Mutational analysis of a nanobody designed against the protease Prp

The target was Prp, a bacterial cysteine protease involved in ribosomal protein processing. The site lay where a helical surface ran beside a strand, joined to it by a connecting segment.

Target sequence: MIKVHLIKKDDQYISLEVVGHANYAEHGQDLVCAAVSAIVIGGFNAFNDSDIKSIELKEGYAFVEVDLNKGQEVLKVLEIQLKTLEESYPKYIKIK

The binder was a nanobody (VHH) of 112 residues, with this starting sequence: EVQLVESGGGLVQAGGSLRLSCVASGINIGDKFLAWYRQPPGNERDWVATISKSRINYADSVKGRFTVSRDNAKNTLYLQMNSLEPEDTATYYCWDATLNIWGQGTLVTVSS

This is the structural model for those sequences.
């Protein structure tokens, strides 16, 4: 199960955390893991460096926190893409 | 074909220094997320450091001793390891997060 934790405050995106996408060896889970990795890594590459307060990327773990009012469009796209994936694969990915 | 090739490992005495290289081919490393991992003998791979465009994060066990850098003209990621300890003995790997690919590893042995 890939777990996504998205924090918002007052209509502003604050942080995104993604856990568990590298720990699956099961058939079909590899496809969802690849999709999550493409979404998250591509999105992390899309931030302006000056908008990032903190960023961490390890195998099976991804985290970004943005400065207030920064990086909002990138995080919005990431939310939409991850929710689209959750709608198709609710067994493999959960967004809270 | 995309490849990552580590080099620069070897035997070193405690307190010494080594610089590891990870040369990429088939991709431009540019401002991509790259990482160093290490696998101590008989143990799981441990995260060492990650570099993005302008930010570098280090594991607590290596902060202040290890430095990551990249040279985009040479398409190479570096790990400068100072003040080496026997606990740093491991096979060191570079990892491309975007493609989820690993190098073959380079062995670092730190003797007391």
């Amino acid at each position: 199960m890939i777990k996504v934790h998205l924090i918002k405050k007052d209509d502003q995106y604050i942080s995104l955390e993604v856990v568990g996408h590298a720990n699956y060896a099961e058939h079909g889970q590899d496809l969802v893991c690849a999709a999550v990795s493409a979404i998250v890594i591509g999105g992390f590459n899309a931030f302006n460096d000056s908008d990032i307060k903190s960023i961490e990327l390890k195998e099976g773990y991804a985290f970004v926190e943005v400065d207030l009012n920064k990086g909002q469009e990138v995080l919005k796209v990431l939310e939409i893409q991850l929710k689209t994936l959750e709608e198709s694969y609710p067994k493999y990915i959960k967004i809270k | 074909e995309v490849q990552l090739v580590e080099s620069g490992g070897g035997l070193v005495q405690a307190g010494g220094s080594l610089r590891l290289s990870c040369v990429a081919s088939g991709i431009n490393i540019g401002d991509k997320f790259l990482a160093w991992y290490r696998q101590p003998p008989g143990n799981e791979r441990d995260w060492v450091a990650t570099i993005s465009k302008s930010r570098i994060n280090y594991a607590d066990s290596v902060k202040g001793r290890f430095t990551v850098s990249r040279d985009n003209a040479k398409n190479t990621l570096y790990l400068q390891m100072n003040s080496l300890e026997p606990e740093d003995t491991a096979t060191y790997y570079c990892w491309d997060a975007t493609l989820n690919i690993w190098g073959q590893g380079t062995l670092v042995t730190v003797s007391s």

Residues are numbered sequentially along each chain, not by an antibody scheme. All structures and outcomes were computed, with a model's score for the interface standing in for any measurement of binding. Each step mutated the working design, the best binder so far, and was compared with it.

1. Arg55 to His, in CDR2, was predicted to be neutral. Arginine had hydrogen-bonded to the backbone of target Ile52 and packed against target Ile52 and Ile55. Histidine kept the packing without the bond, which suggested that the bond was dispensable. The working design was unchanged.

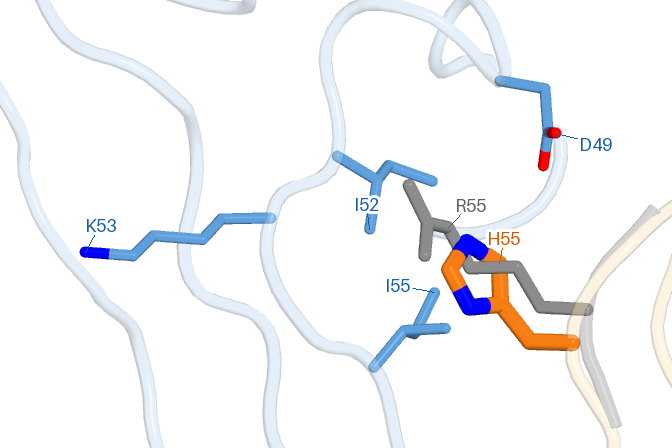
Arg55 to His near target Asp49, Ile52 and Ile55, with the old side chain gray, the new one orange and target residues blue. Throughout, dashed lines are the polar contacts of just the one model drawn; the description keeps to bonds found in a majority of the models.

2. Asn57 to Pro in CDR2, with Ala97 to Ser in CDR3, was inferior by the score. Asn57 had grazed target Ile55 and Glu56, while Ala97 had rested against target Ile41 and Leu57. The variant could not be placed reliably and was discarded. Proline may have strained the backbone, or serine's hydroxyl may have suited its nonpolar neighbors poorly.

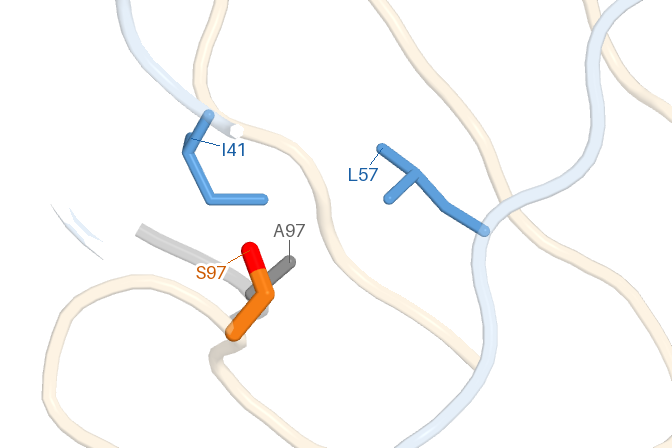
Ala97 to Ser beside target Ile41 and Leu57.

3. Phe33 to Leu in CDR1, with Ser54 to Glu in CDR2, was predicted to be strongly deleterious and was dropped. The phenyl ring had bridged helix and strand, touching target Phe44, Asn45, Ile55 and Leu57, and Ser54 had hydrogen-bonded to target Asp49. No dependable pose emerged. Leucine offered less packing surface and glutamate risked repelling the aspartate, so either could have been responsible.

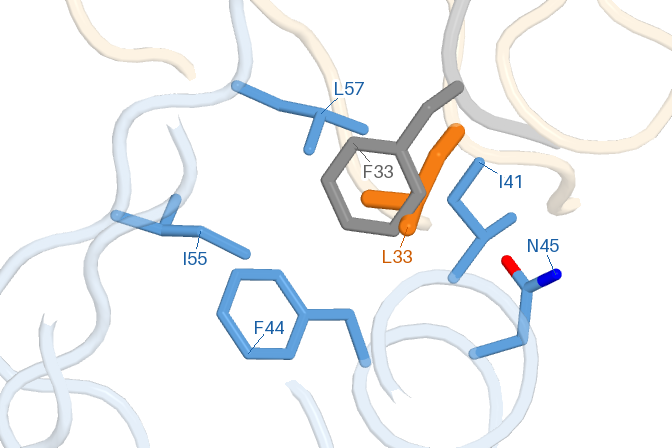
Phe33 to Leu among target Ile41, Phe44, Asn45, Ile55 and Leu57.

4. Asp31 to Asn in CDR1, with Ser52 to Ala in CDR2, was superior by the score, and both entered the working design. Binder position 31 only brushed target Asn45 before and after, and position 52 had no persistent contact in either form. Elsewhere, binder Phe33 lost its packing with target Ile55, as did binder Ser54 with target Asp49. The contacts did not explain the gain.

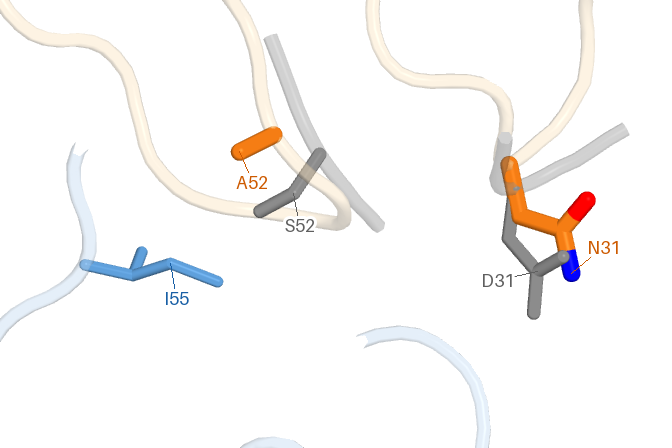
Asp31 to Asn and Ser52 to Ala, with target Ile55.

5. Lys32 to Arg in CDR1 and Lys53 to Trp in CDR2 were together predicted to stabilize the complex, and were carried forward. Neither residue at position 32 touched the target steadily. Lys53 had formed a salt bridge with target Asp49 and hydrogen bonds to the backbone of target Asn45 and Phe47. Tryptophan gave these up and spread its broad ring over target Phe47, Asp49, Ile52 and Ile55, while binder Arg55 took over the salt bridge. This step did not separate the two mutations' contributions.

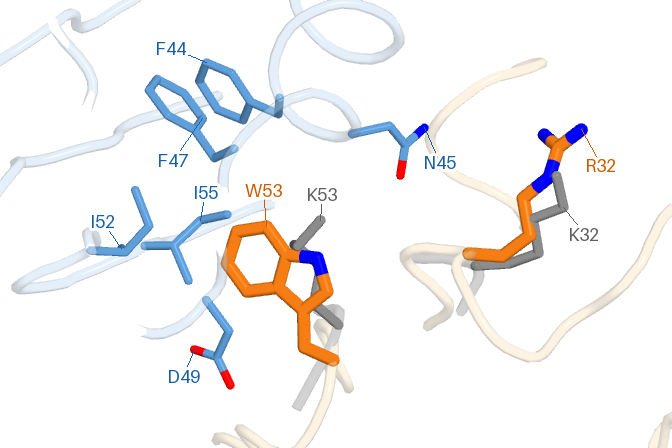
Lys53 to Trp and Lys32 to Arg, with target Asn45, Phe47, Asp49, Ile52 and Ile55.

6. Combining Phe33 to Tyr with Ala97 to Val gave a design far inferior by the score, which was set aside. Phe33 had lain against target Phe44, Asn45, Ile55 and Leu57, whereas Ala97 now scarcely reached target Ile41. The variant's position was uncertain. Both mutations added bulk, and tyrosine brought a hydroxyl to a largely nonpolar patch, so crowding or an unpaired polar group was a plausible cause.

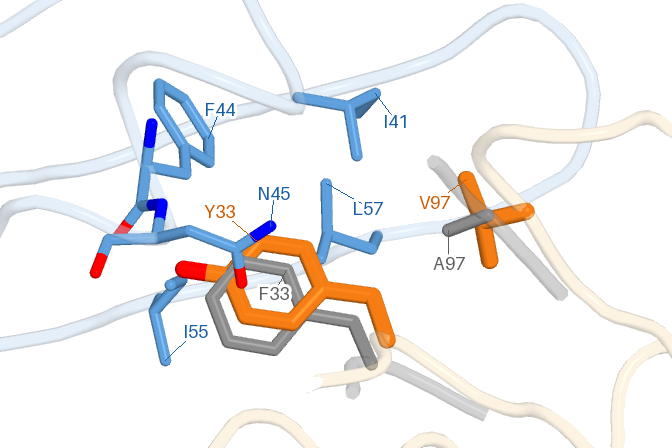
Phe33 to Tyr and Ala97 to Val near target Ile41, Phe44, Asn45, Ile55 and Leu57.

7. Thr98 to Val and Asn100 to Tyr, both in CDR3, were predicted to be deleterious and were not kept. Threonine had skimmed target Ser37, Ile41 and Asn45, and valine packed against Ile41. Asparagine had lightly touched target Asn23 and Glu59, whereas tyrosine hydrogen-bonded to target His21 and leaned on target Ala22 and Glu59. These apparently closer contacts left the decline unexplained.

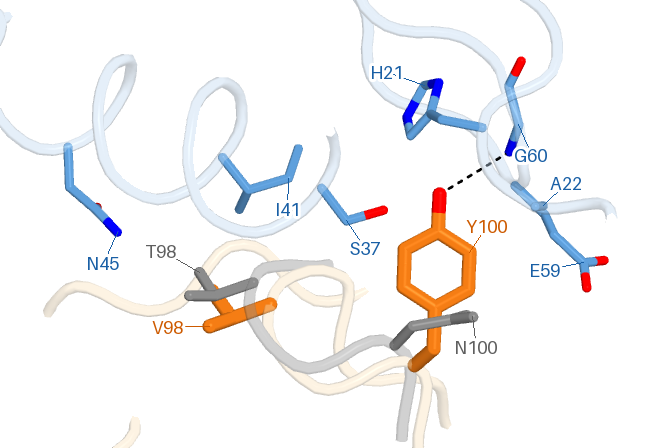
Asn100 to Tyr and Thr98 to Val, with target His21, Ala22, Ile41 and Glu59.

8. Thr50 to Tyr in CDR2, with Trp95 to Tyr in CDR3, was predicted to destabilize the complex greatly. Thr50 had hydrogen-bonded to the backbone of target Leu57, and Trp95 had covered target Lys58 and Glu59. No credible binding arrangement was found, and the pair was rejected. A large ring may not have fitted where threonine met the strand, or tyrosine may have replaced tryptophan's wider surface inadequately.

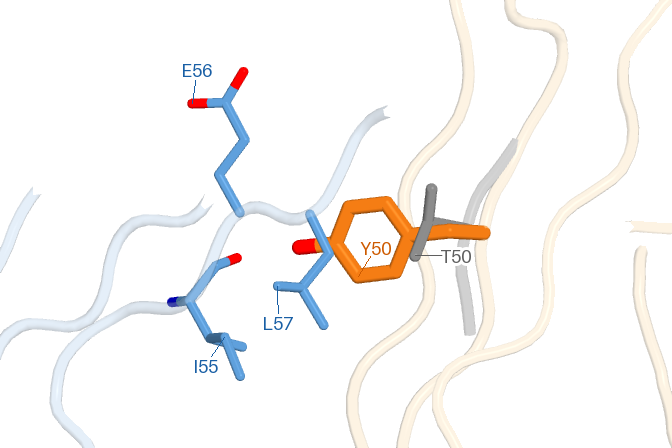
Thr50 to Tyr near target Ile55, Glu56 and Leu57, with the variant laid onto the earlier design's pose.

9. Asn31 to Asp, a reversion, left the score essentially level. Asparagine had only grazed target Asn45, and aspartate bonded to it through the binder's backbone. Charge here seemed to matter little, which cast doubt on Asn31 as the source of the gain in step 4. The working design retained Asn31.

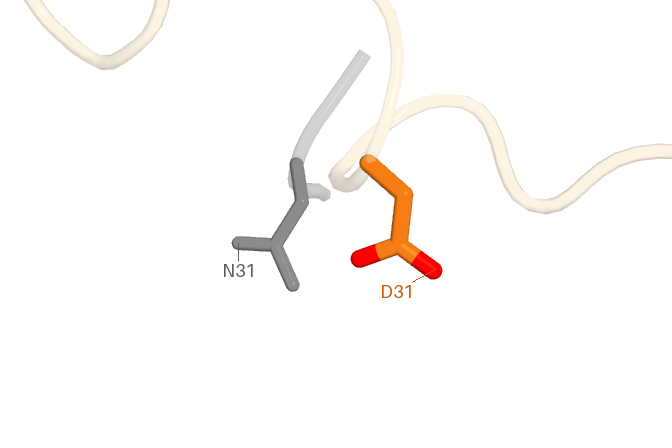
Asn31 to Asp, with no target residue close enough to be drawn.

10. Phe33 to Ile together with Arg55 to Ile was much inferior by the score and was abandoned. The first removed the ring lying between the target's helix and strand. The second removed a salt bridge to target Asp49 and hydrogen bonds to the backbone of target Asp49, Ile52 and Lys53. The variant had no trustworthy pose. Histidine had been tolerated at position 55, so suspicion fell more on Phe33, although isoleucine could make none of histidine's side-chain hydrogen bonds.

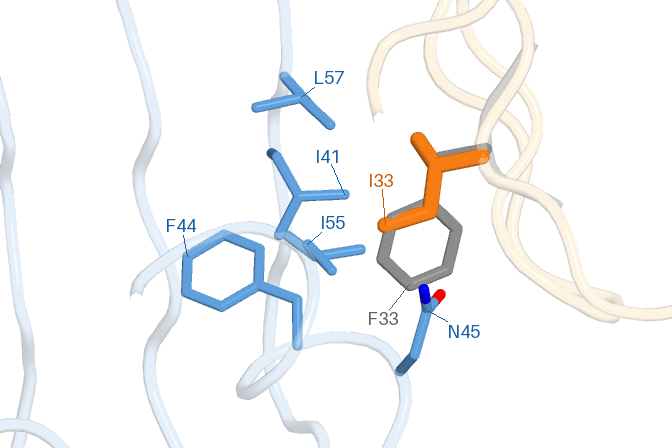
Phe33 to Ile among target Ile41, Phe44, Asn45, Ile55 and Leu57.

11. For Ser54 to Val with Asn57 to Met, the prediction was severely deleterious, and neither was adopted. Ser54 had hydrogen-bonded to target Asp49, and Asn57 had made glancing contact with target Ile55. The model could not position this variant with confidence. Both mutations replaced polar CDR2 side chains with nonpolar ones, which may have matched the aspartate and the strand's backbone poorly.

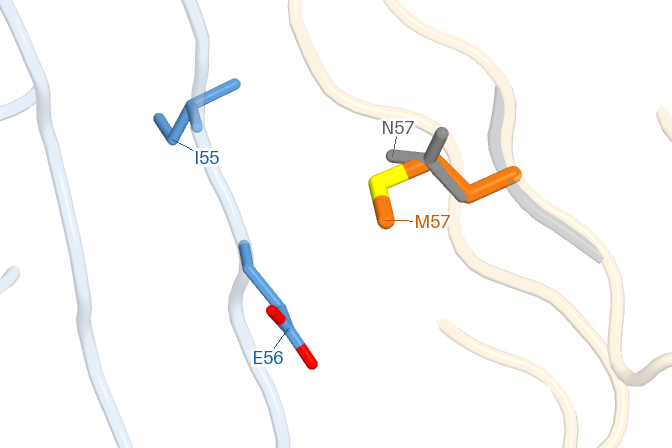
Asn57 to Met near target Ile55 and Glu56, with the variant laid onto the earlier design's pose.

12. Gly30 to Lys in CDR1, with Arg55 to His, was predicted to be neutral. Position 30 made no lasting target contact either way. Histidine lost arginine's salt bridge and its bonds to the target backbone, but hydrogen-bonded to target Asp49 and packed against target Ile52 and Ile55. Binder Ser54 gained a backbone bond to Asp49, and binder Trp53 traded target Ile55 for Asn45. The salt bridge thus appeared replaceable, and the working design stood.

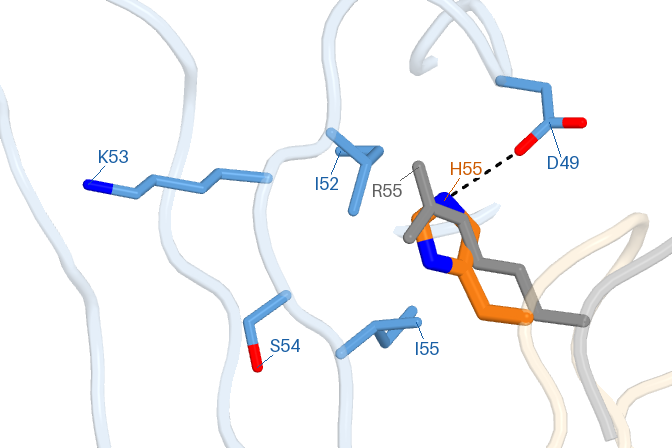
Arg55 to His beside target Asp49, Ile52, Lys53 and Ile55.

13. Asn31 to Arg with Ser54 to Arg made no appreciable difference to the score, and neither was retained. Position 31 still only brushed target Asn45. Arg54 lost serine's hydrogen bond to target Asp49 and hardly touched it, despite their opposite charges. That bond therefore seemed inessential, and its loss alone was unlikely to explain steps 3 and 11.

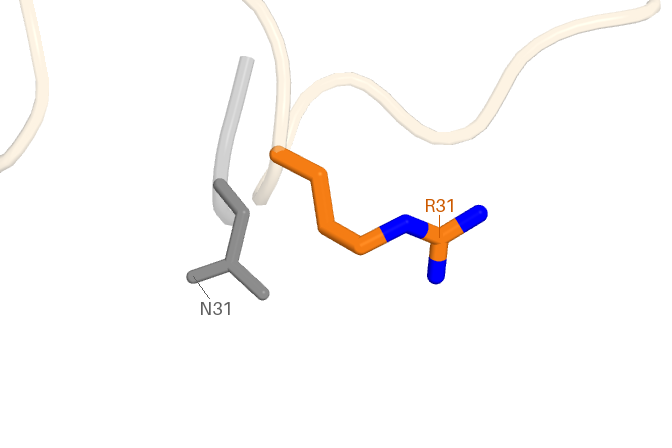
Asn31 to Arg, with no target residue near enough to be shown.

14. Asn57 to Gln and Ala97 to Pro were jointly predicted to be neutral, leaving the working design as it was. Slight contacts became closer ones: the longer glutamine hydrogen-bonded to the backbone of target Ile55, and proline packed against target Ile41. Binder Arg45, in the framework, also formed a salt bridge with target Glu59. The contacts did not reveal why no benefit followed.

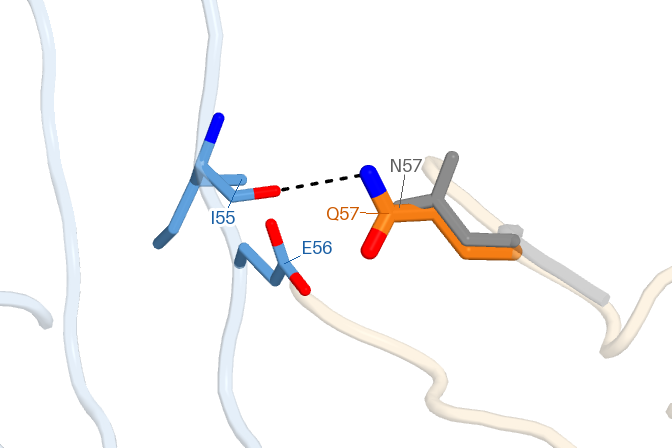
Asn57 to Gln near target Ile55 and Glu56.

15. Reverting Trp53 to Lys was neither superior nor inferior by the score. Lysine gave up tryptophan's packing with target Phe47 and Ile55, kept that with target Asp49 and Ile52, and regained hydrogen bonds to the backbone of target Asn45 and Phe47. Binder Thr50 and Arg55 added packing with target Leu57 and Ile55, respectively. Polar and aromatic solutions seemed comparable, so the gain in step 5 could not be assigned to tryptophan alone. Trp53 stayed.

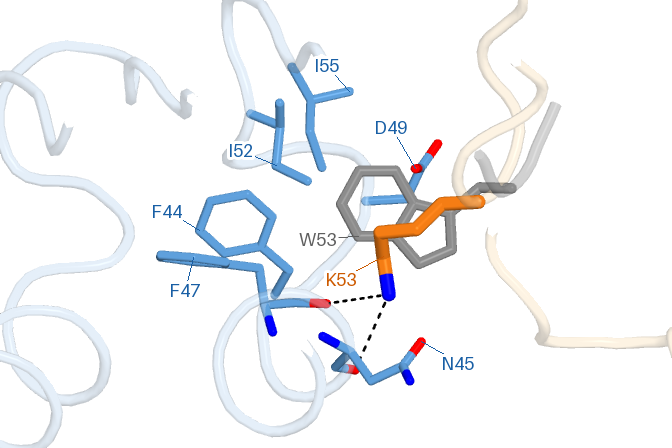
Trp53 to Lys near target Asn45, Phe47, Asp49, Ile52 and Ile55.

16. Thr98 to Tyr was predicted to be strongly beneficial and joined the working design. Threonine had merely skimmed the target's helix. Tyrosine lay against target Ala38, Ile41 and Gly42, and its backbone hydrogen-bonded to target Ser37. The small alanine and glycine probably left room for a flat ring to cover surface beyond the reach of threonine or valine. Along the strand, binder Thr50 gained packing with target Leu57, and binder Asn57 bonded to the backbone of target Ile55.

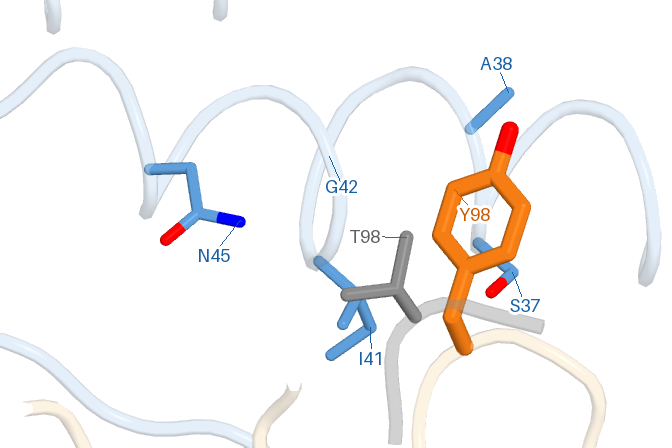
Thr98 to Tyr beside target Ser37, Ala38, Ile41 and Gly42.

17. Phe33 to Val with Tyr98 to Phe was predicted to destabilize the complex sharply and was rejected. Phe98 preserved tyrosine's backbone bond and helix packing. Val33 touched only target Leu57, losing phenylalanine's contacts with target Ile41, Phe44 and Asn45. Binder Trp53 shifted from target Phe47 toward Phe44 and Asn45, while binder Asn31 and Ala52 lost their holds on target Asn45 and Ile55, respectively. The smaller side chain at position 33 was the likelier cause, though it was not tested alone.

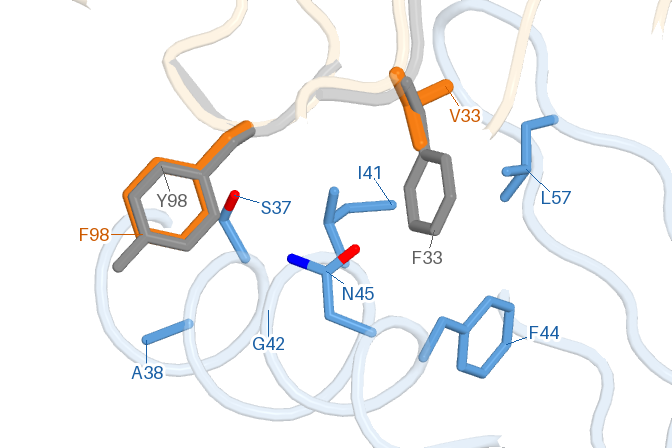
Tyr98 to Phe and Phe33 to Val, with target Ser37, Ala38, Ile41, Gly42, Phe44, Asn45 and Leu57.

The best design was that of step 16, carrying Asp31 to Asn, Lys32 to Arg, Ser52 to Ala, Lys53 to Trp and Thr98 to Tyr. It was far superior to the start by the score, and its interface was modelled with confidence.

Final sequence: EVQLVESGGGLVQAGGSLRLSCVASGINIGNRFLAWYRQPPGNERDWVATIAWSRINYADSVKGRFTVSRDNAKNTLYLQMNSLEPEDTATYYCWDAYLNIWGQGTLVTVSS

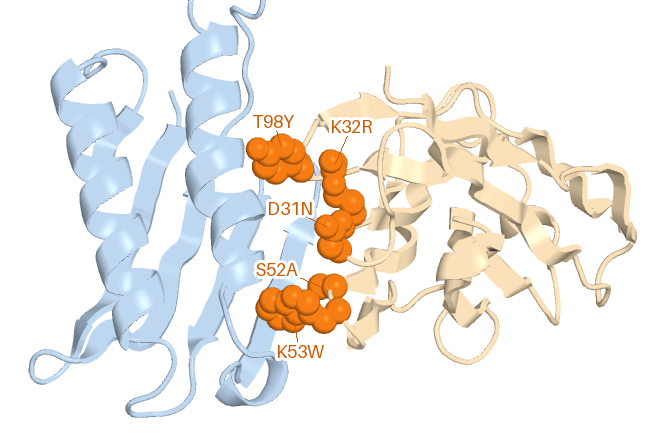
The whole final complex, with the target pale blue, the binder pale orange and side chains differing from the start as orange spheres.

The predictions favored two aromatic anchors on the binder. Tyr98, covering the target's helix at Ala38, Ile41 and Gly42, gave the only gain traced to a single mutation. Phe33 spanned target Ile41, Phe44, Asn45 and Leu57, and every variant replacing it scored far lower, although each carried a second mutation.

Around target Asp49 and Ile52, the predictions allowed more choice: tryptophan or lysine at binder position 53, serine or arginine at 54, and arginine or histidine at 55. Along the target's strand, they supported keeping the small, polar Thr50, an amide at binder position 57, and Trp95 against target Lys58 and Glu59. Framework Tyr37, Trp47 and Trp102 also held that end of the strand but were never varied.

On the evidence of paired mutations, the predictions favored avoiding aliphatic residues or tyrosine at binder position 33, tyrosine at 50 and 95, acid at 54 opposite target Asp49, and nonpolar replacements at 54, 55 and 57.